Scientist: The target is a DUF5335 family protein from an Ignavibacteria bacterium, possibly just one domain of it: MPRREIPRENWMSFFTDFNKSHKEQIVKIEITDDEDYRVDYAESLPFQGLEITSVDEENTSVTVSAGASSSFTHVIDNARSVIIEEHEDHSPKALQVKSSLGRSAIVRFHPVSPDENVR

The starting design is a 66-residue minibinder: DEERERALRRALERAMRRIPGGSRVERLEYKVREDRDYYTFPFLIEARRGNKLTIYDFPIEIPKEQ

Backbone model:
């Protein structure tokens, strides 16, 4: 199963490469409140990137951005894990950011992404 | 009960400080979770600035008073 967690010390470099490689790919963004409920999501938006910021020593925020003329941003405070799920060819299937309190943002990549090779 | 209200007020103050000035808060939701040591307020705040919608997912923990 091509699912792996990105170590915290590698988040910055992973996001930098990931953003370059997949910018403008069409995504759906889901937000789960816990295992029982979905709180929010965005559909069919061009992916713009993920950013990491430190709020203080105890908190790390991850920001997910998508959209063009109408932009959508999701700020996940107290992020604890980043998990990438890939297809066999290593193209992204889903990227998940989990907070310490169980809420997750999930970026799902649609199969109708641009067919140009993004290196 | 009064302690929970004080904790909620403190948690809300922390959350609102994180939202950029000029934002219009269109929706604010939270739940109260509680264990032996903490109150937890998983805030979900929808705010708009122009054509930009931002969802703030701020899980604020406040230690219980002892």
């Amino acid at each position: 199963m091509p699912r792996r967690e990105i170590p915290r010390e590698n988040w910055m470099s992973f996001f930098t490469d990931f953003n370059k490689s997949h910018k403008e790919q069409i995504v759906k963004i889901e937000i789960t409140d816990d295992e029982d409920y979905r709180v929010d999501y965005a559909e069919s938006l061009p992916f713009q990137g993920l950013e990491i910021t430190s709020v203080d020593e105890e908190n790390t925020s991850v920001t997910v951005s998508a959209g063009a003329s109408s932009s959508f941003t999701h700020v996940i405070d107290n992020a604890r894990s980043v998990i990438i799920e890939e297809h066999e060819d290593h193209s992204p299937k889903a990227l998940q950011v989990k907070s310490s309190l169980g809420r997750s943002a999930i970026v799902r990549f649609h199969p109708v992404s641009p067919d140009e090779n993004v290196r | 009960d009064e302690e929970r209200e004080r904790a909620l007020r403190r948690a809300l103050e922390r959350a609102m400080r994180r939202i950029p000035g000029g934002s219009r808060v269109e929706r604010l939701e939270y739940k109260v979770r509680e264990d032996r040591d903490y109150y937890t307020f998983p805030f979900l705040i929808e705010a708009r600035r122009g054509n930009k919608l931002t969802i703030y997912d701020f899980p604020i923990e406040i230690p219980k008073e002892q």

How does it sit?

Colleague: All structures and mutation effects here are inferred by computation, not measured. The binder's third strand pairs with a target strand, its backbone hydrogen-bonding to target Ser71, Thr73, Val75 and Asp77. Binder Leu53 and Ile55 rest on target Phe72, while binder Thr40 and Pro59 meet target Leu101. Salt bridges join binder Arg18, Lys31 and Asp57 to target Asp77, Asp33 and Arg103, respectively.

Scientist: With that as the working design, does p.Ile55Val + p.Phe58Tyr make the binder stick better?

Colleague: No, predicted binding stays roughly where it is. On the third strand, Val55 retains target Phe72 and His74, adding contact with Tyr41 and a backbone hydrogen bond to His74. Tyr58 lies against target Asp77 just as phenylalanine does. Both are conservative swaps, and we keep neither.

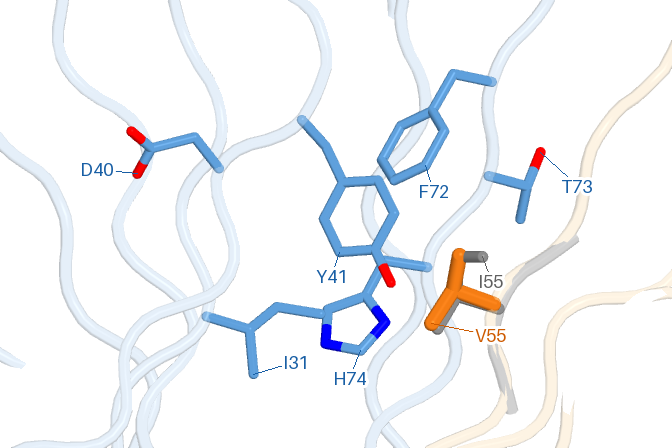
Close-up of p.Ile55Val near target Tyr41, Phe72 and His74, with the old side chain gray, the new one orange and target residues blue. Only one of the repeated predictions is pictured each time, with dashes for its possible hydrogen bonds; only those that persist from model to model count as bonds in the text.

Scientist: True or false: p.Arg18Ile + p.Lys31Glu binds less tightly than the working design.

Colleague: True, it is predicted to bind less tightly. Ile18, on the helix, loses the salt bridge to target Asp77, and Glu31, on the first strand, loses the one to target Asp33. Neither can neutralize an acid, but their individual costs are unresolved.

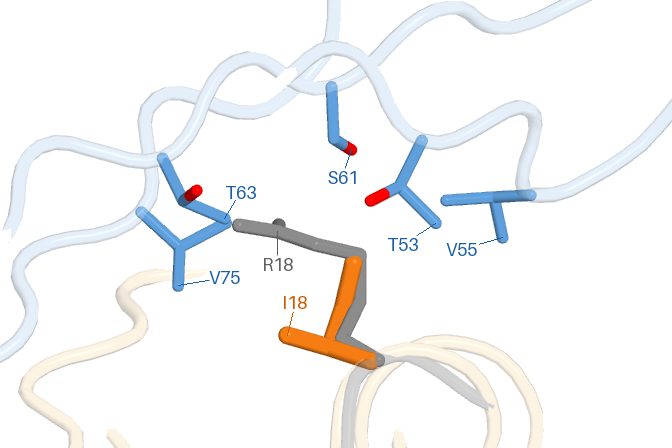
p.Arg18Ile near target Val55, Ser61 and Val75, with the old binder laid onto the new pose.

Scientist: Is p.Leu53Gln + p.Ile55Lys worth pursuing?

Colleague: No, predicted binding is far worse, with no reliable placement of the binder. The original side chains cover target Phe72, and Ile55 also touches target His74. Polar and charged replacements probably suit that aromatic patch poorly.

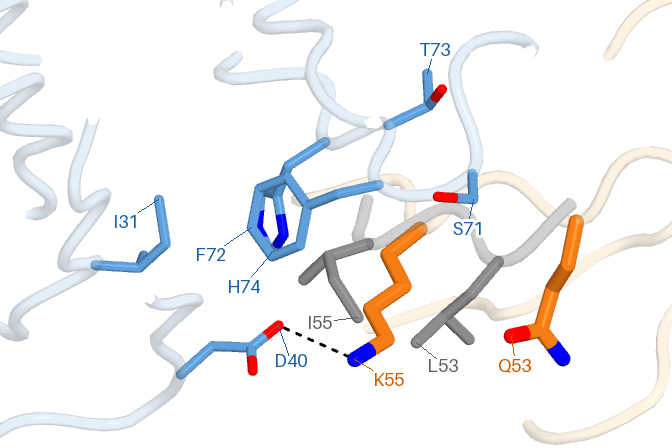
p.Leu53Gln + p.Ile55Lys near target Phe72 and His74.

Scientist: Does p.Ile55Val + p.Tyr56Gln improve binding?

Colleague: No, it makes predicted binding worse. Val55 again reaches target Tyr41, but neighboring Gln56 only grazes target Val75, which tyrosine covers, and binder Thr54 loses contact with target Thr73. Since valine is tolerated in the earlier pair, I suspect the missing ring.

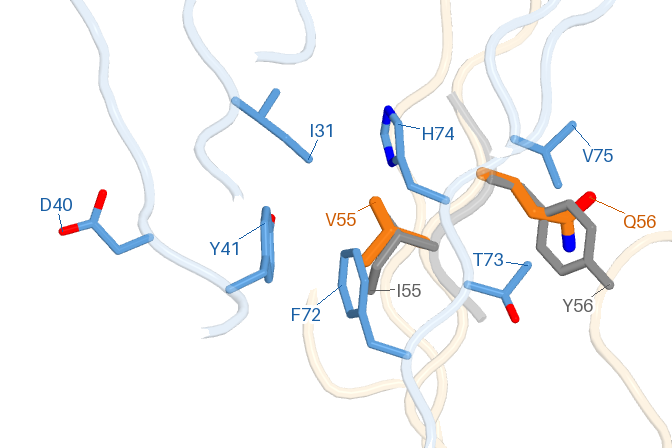
p.Ile55Val + p.Tyr56Gln near target Tyr41, Phe72 and Val75.

Scientist: True or false: p.Arg18Lys weakens binding.

Colleague: False; predicted binding is roughly equal. Lysine preserves the helix's salt bridge to target Asp77, so either long, positive side chain seems to serve. Binder Ile55 also gains a backbone hydrogen bond to target His74, without evident benefit.

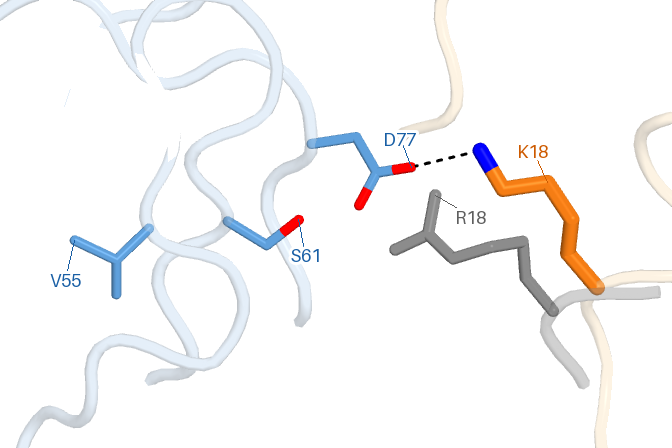
p.Arg18Lys near target Asp77.

Scientist: Is p.Pro59Glu worth taking further?

Colleague: No, it is predicted to bind worse. Glu59, on the third strand, still touches target Leu101, but binder Arg33 and Thr40 lose that residue, and binder Pro42 loses its hydrogen bond to target Arg103. A new bond from binder Arg27 to target Tyr37 doesn't compensate. Proline's rigidity may hold this region in place.

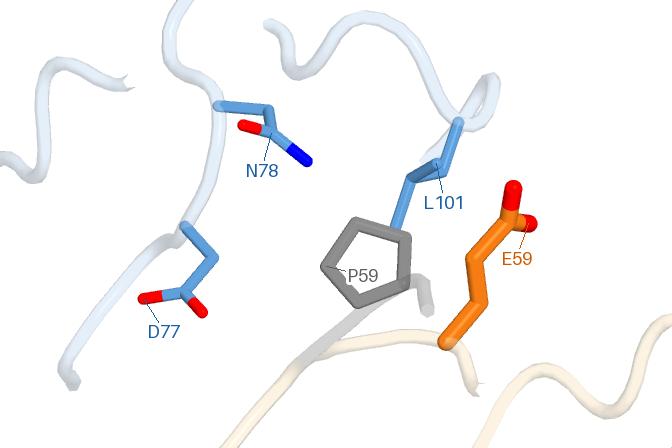
p.Pro59Glu near target Asp77, Asn78 and Leu101.

Scientist: Does p.Tyr56Trp make the binder stick better?

Colleague: No, predicted binding hardly moves. Tryptophan covers target Val75 as tyrosine does, and binder Arg27 picks up a hydrogen bond to target Tyr37. Either aromatic side chain seems sufficient over that small hydrophobic residue.

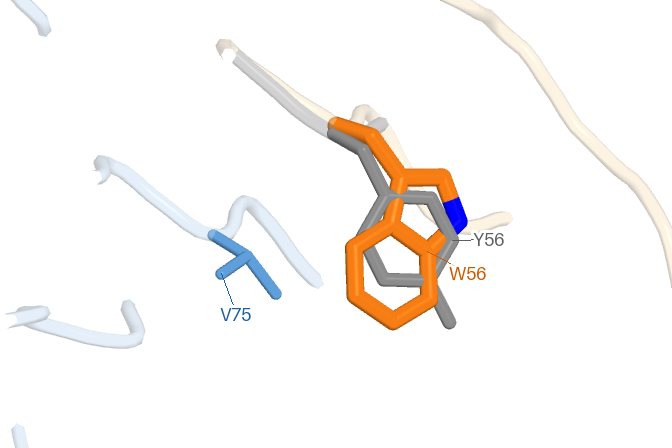
p.Tyr56Trp beside target Val75.

Scientist: True or false: p.Leu44Asn + p.Asp57His binds less tightly.

Colleague: True, far less tightly in the prediction, which finds no convincing arrangement. Leu44, on the second strand, only brushes target Arg103, whereas Asp57 forms a salt bridge with it from the pairing strand. Losing that charge is a plausible cause, though Asn44 could also unsettle the binder's sheet.

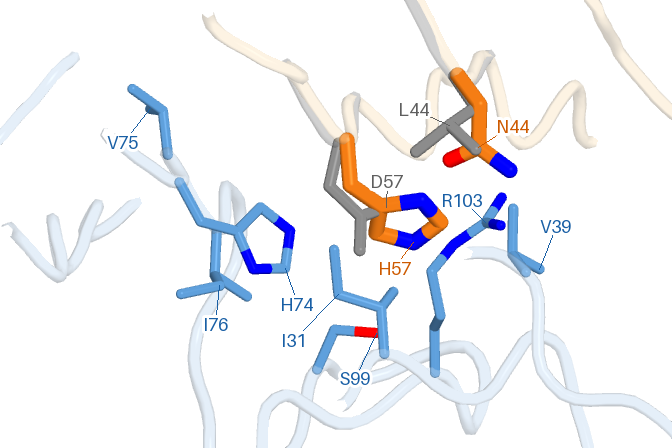
p.Leu44Asn + p.Asp57His laid onto the earlier design's pose, near target His74, Ser99 and Arg103.

Scientist: Is p.Pro42Ala worth pursuing?

Colleague: Not for binding; the prediction is about the same. This second-strand residue hydrogen-bonds to target Arg103 through its backbone, which alanine does equally well.

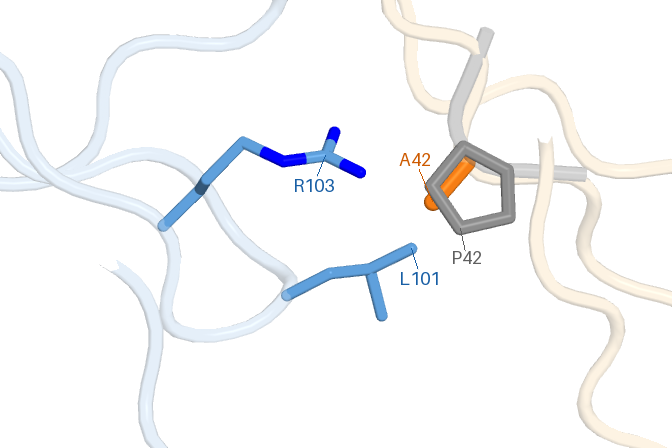
p.Pro42Ala near target Leu101 and Arg103.

Scientist: Does p.Lys31Asn + p.Thr40Asp tighten binding?

Colleague: No, predicted binding stays about level. Asn31 gives up the salt bridge and scarcely reaches target Asp33, while Asp40, on the second strand, maintains threonine's contact with target Leu101. That bridge looks dispensable.

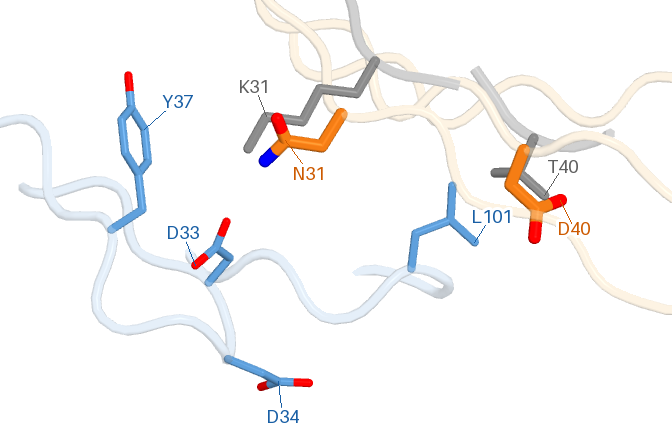
p.Lys31Asn + p.Thr40Asp near target Asp33 and Leu101.

Scientist: True or false: p.Arg18Trp + p.Glu61Arg binds less tightly than the working design.

Colleague: True, predicted binding is weaker. Neither new residue keeps a stable contact with the target. Third-strand Glu61 has only a glancing touch on target Leu101 to lose, so I suspect the loss of Arg18's bridge to target Asp77 matters more.

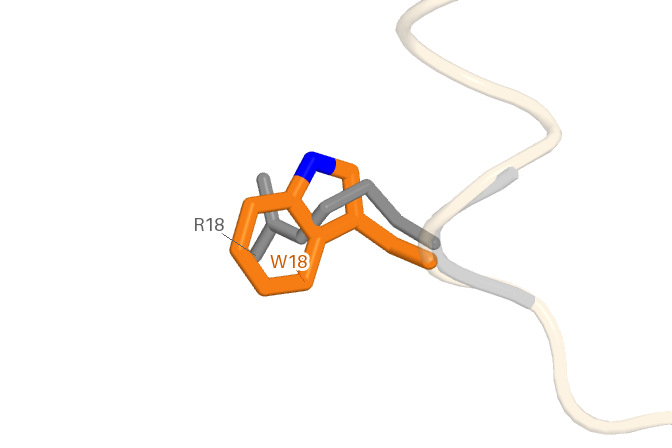
p.Arg18Trp with the old binder laid onto the new pose, and no target residue close enough to draw.

Scientist: Is p.Asn51Ala worth following up?

Colleague: Not for binding, which is predicted to be essentially unchanged. This loop residue, just before the third strand, pairs backbone to backbone with target Ser71, and alanine preserves that bond.

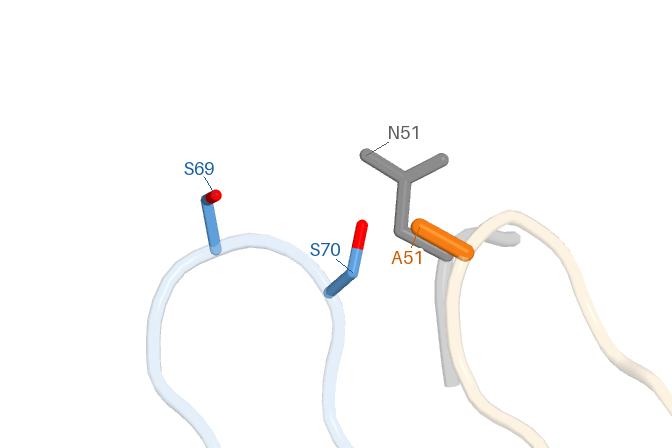
p.Asn51Ala near target Ser69 and Ser70.

Scientist: Does p.Arg18His make the binder stick better?

Colleague: No, it worsens predicted binding. Histidine is shorter and mostly neutral, and the bridge to target Asp77 disappears. This mutation stands alone, so together with the lysine result it suggests the position needs positive charge with reach.

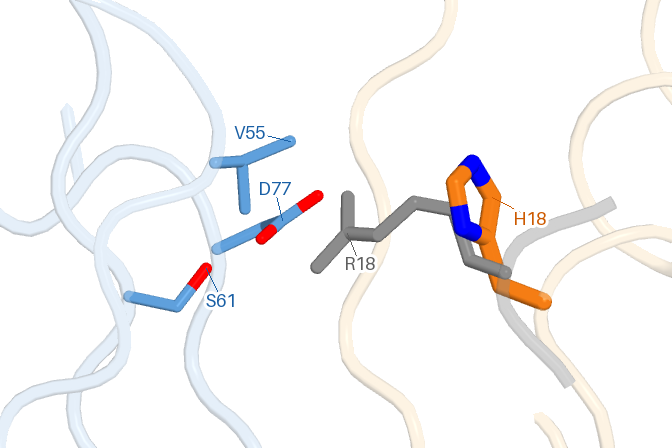
p.Arg18His near target Ser61 and Asp77.

Scientist: True or false: p.Lys31His weakens binding.

Colleague: False; predicted binding is much the same. His31 makes only faint contact with target Asp33 in place of the salt bridge. As with asparagine, losing it seems to cost little, so the binder's salt bridges are apparently unequal in value.

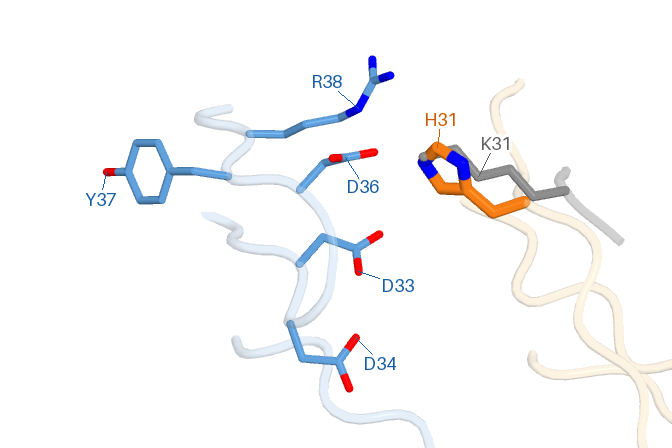
p.Lys31His near target Asp33, Asp34 and Tyr37.

Scientist: Is p.Asp57Arg worth pursuing?

Colleague: No, it is predicted to bind far worse, and the complex has no dependable pose. Aspartate complements target Arg103, while arginine brings bulk and like charge. That probably disrupts the neighboring backbone pairing with target Val75 and Asp77 too.

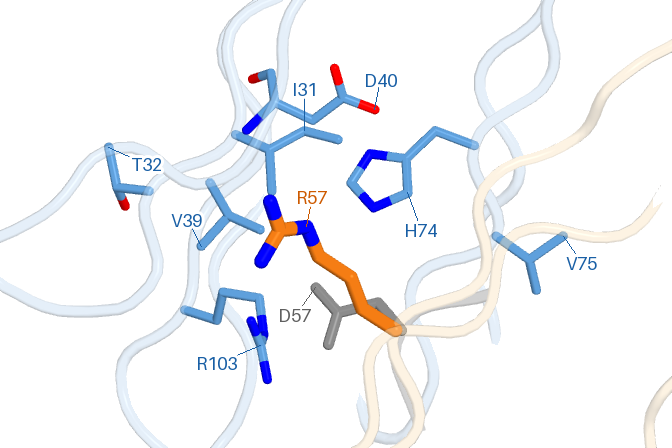
p.Asp57Arg laid onto the earlier design's pose, near target Ile31, His74 and Arg103.

Scientist: Does p.Leu53Phe + p.Ile55Val make the binder stick better?

Colleague: Yes, it improves predicted binding, and becomes the working design. Phe53 keeps target Phe72 and adds Tyr41. Val55 extends its contacts to target Ile31 and Tyr41 and gains a backbone hydrogen bond to His74, while binder Thr54 gains a hydrogen bond to target Thr73. A larger ring beside a smaller branched residue may fit this patch more closely, though neither mutation is tested alone.

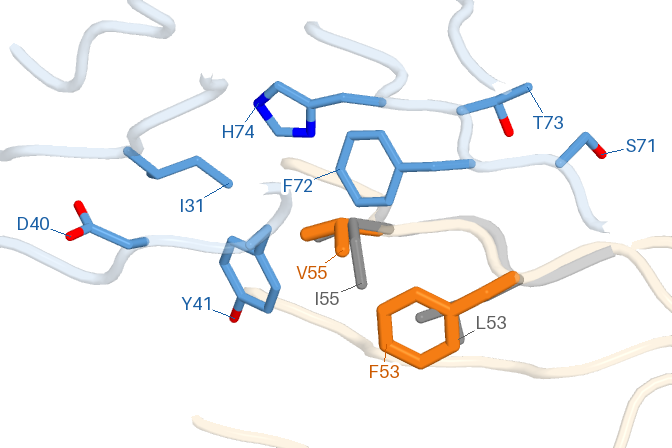
p.Leu53Phe + p.Ile55Val near target Ile31, Tyr41, Phe72 and His74.

Scientist: True or false: adding p.Arg33Asn + p.Asp57Glu weakens that working design's binding.

Colleague: True, it is predicted to bind less tightly. First-strand Arg33 bonds to target Asp34 and the Leu101 backbone; asparagine merely skims Leu101. Glu57 still touches target Arg103 but loses the salt bridge, hydrogen-bonding to target His74 instead. The recently gained bonds from binder Thr54 and Val55 also go. Glutamate may be too long, but either mutation could be responsible.

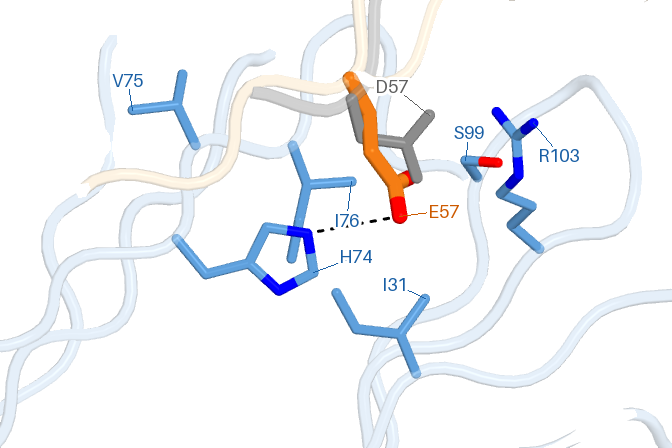
p.Asp57Glu near target His74, Ser99 and Arg103.

Scientist: Is p.Pro42Gly worth pursuing?

Colleague: Yes, it is predicted to bind better, and we keep it. Glycine gives up proline's contact with target Leu101 in the working design but retains the backbone bond to target Arg103. Binder Lys31 now reaches target Arg103 and the Leu101 backbone, and binder Arg33 settles against Leu101. Meanwhile, Lys31 loses a bridge to target Glu35, and binder Asp57 loses some packing against Arg103. Glycine may give its neighbors room or flexibility that alanine, tried in the starting design, does not.

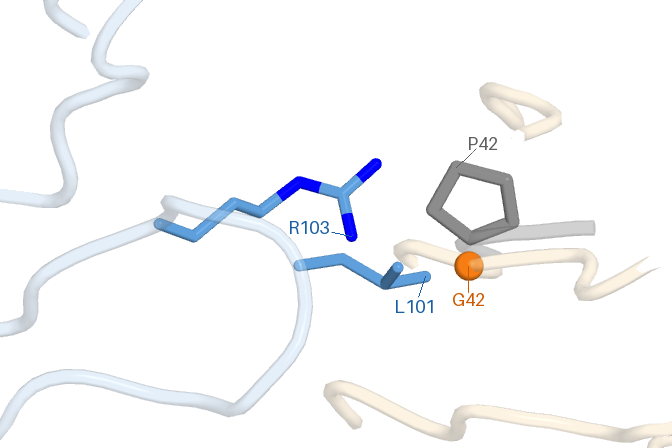
p.Pro42Gly near target Leu101 and Arg103.

Scientist: Which design is best overall?

Colleague: The one carrying p.Pro42Gly + p.Leu53Phe + p.Ile55Val, which has a confidently modelled interface and far better predicted binding than the start: DEERERALRRALERAMRRIPGGSRVERLEYKVREDRDYYTFGFLIEARRGNKFTVYDFPIEIPKEQ

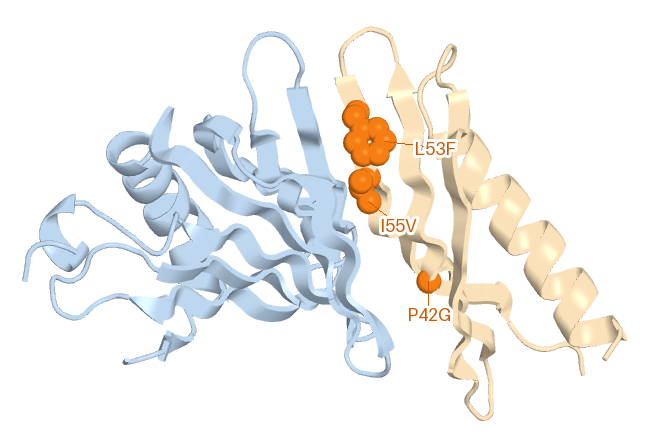
The whole final complex, with the target pale blue, the binder pale orange and side chains that differ from the start as orange spheres.

Scientist: So what does this target want from a binder?

Colleague: The predictions favor a strand paired along target Ser71 to Asp77, with hydrophobic side chains at binder positions 53 and 55, best as phenylalanine and valine together, against target Ile31, Tyr41, Phe72 and His74. They favor an aromatic residue at binder 56 over target Val75, aspartate at 57 facing target Arg103, and arginine or lysine at 18 facing target Asp77. Near target Leu101, they prefer glycine at binder 42 and proline at 59. Binder positions 31, 40 and 51 tolerate some change.

They disfavor polar residues at binder 53 and 55 together, glutamate at 59, losing the positive charge at 18, and especially placing a positive charge at 57.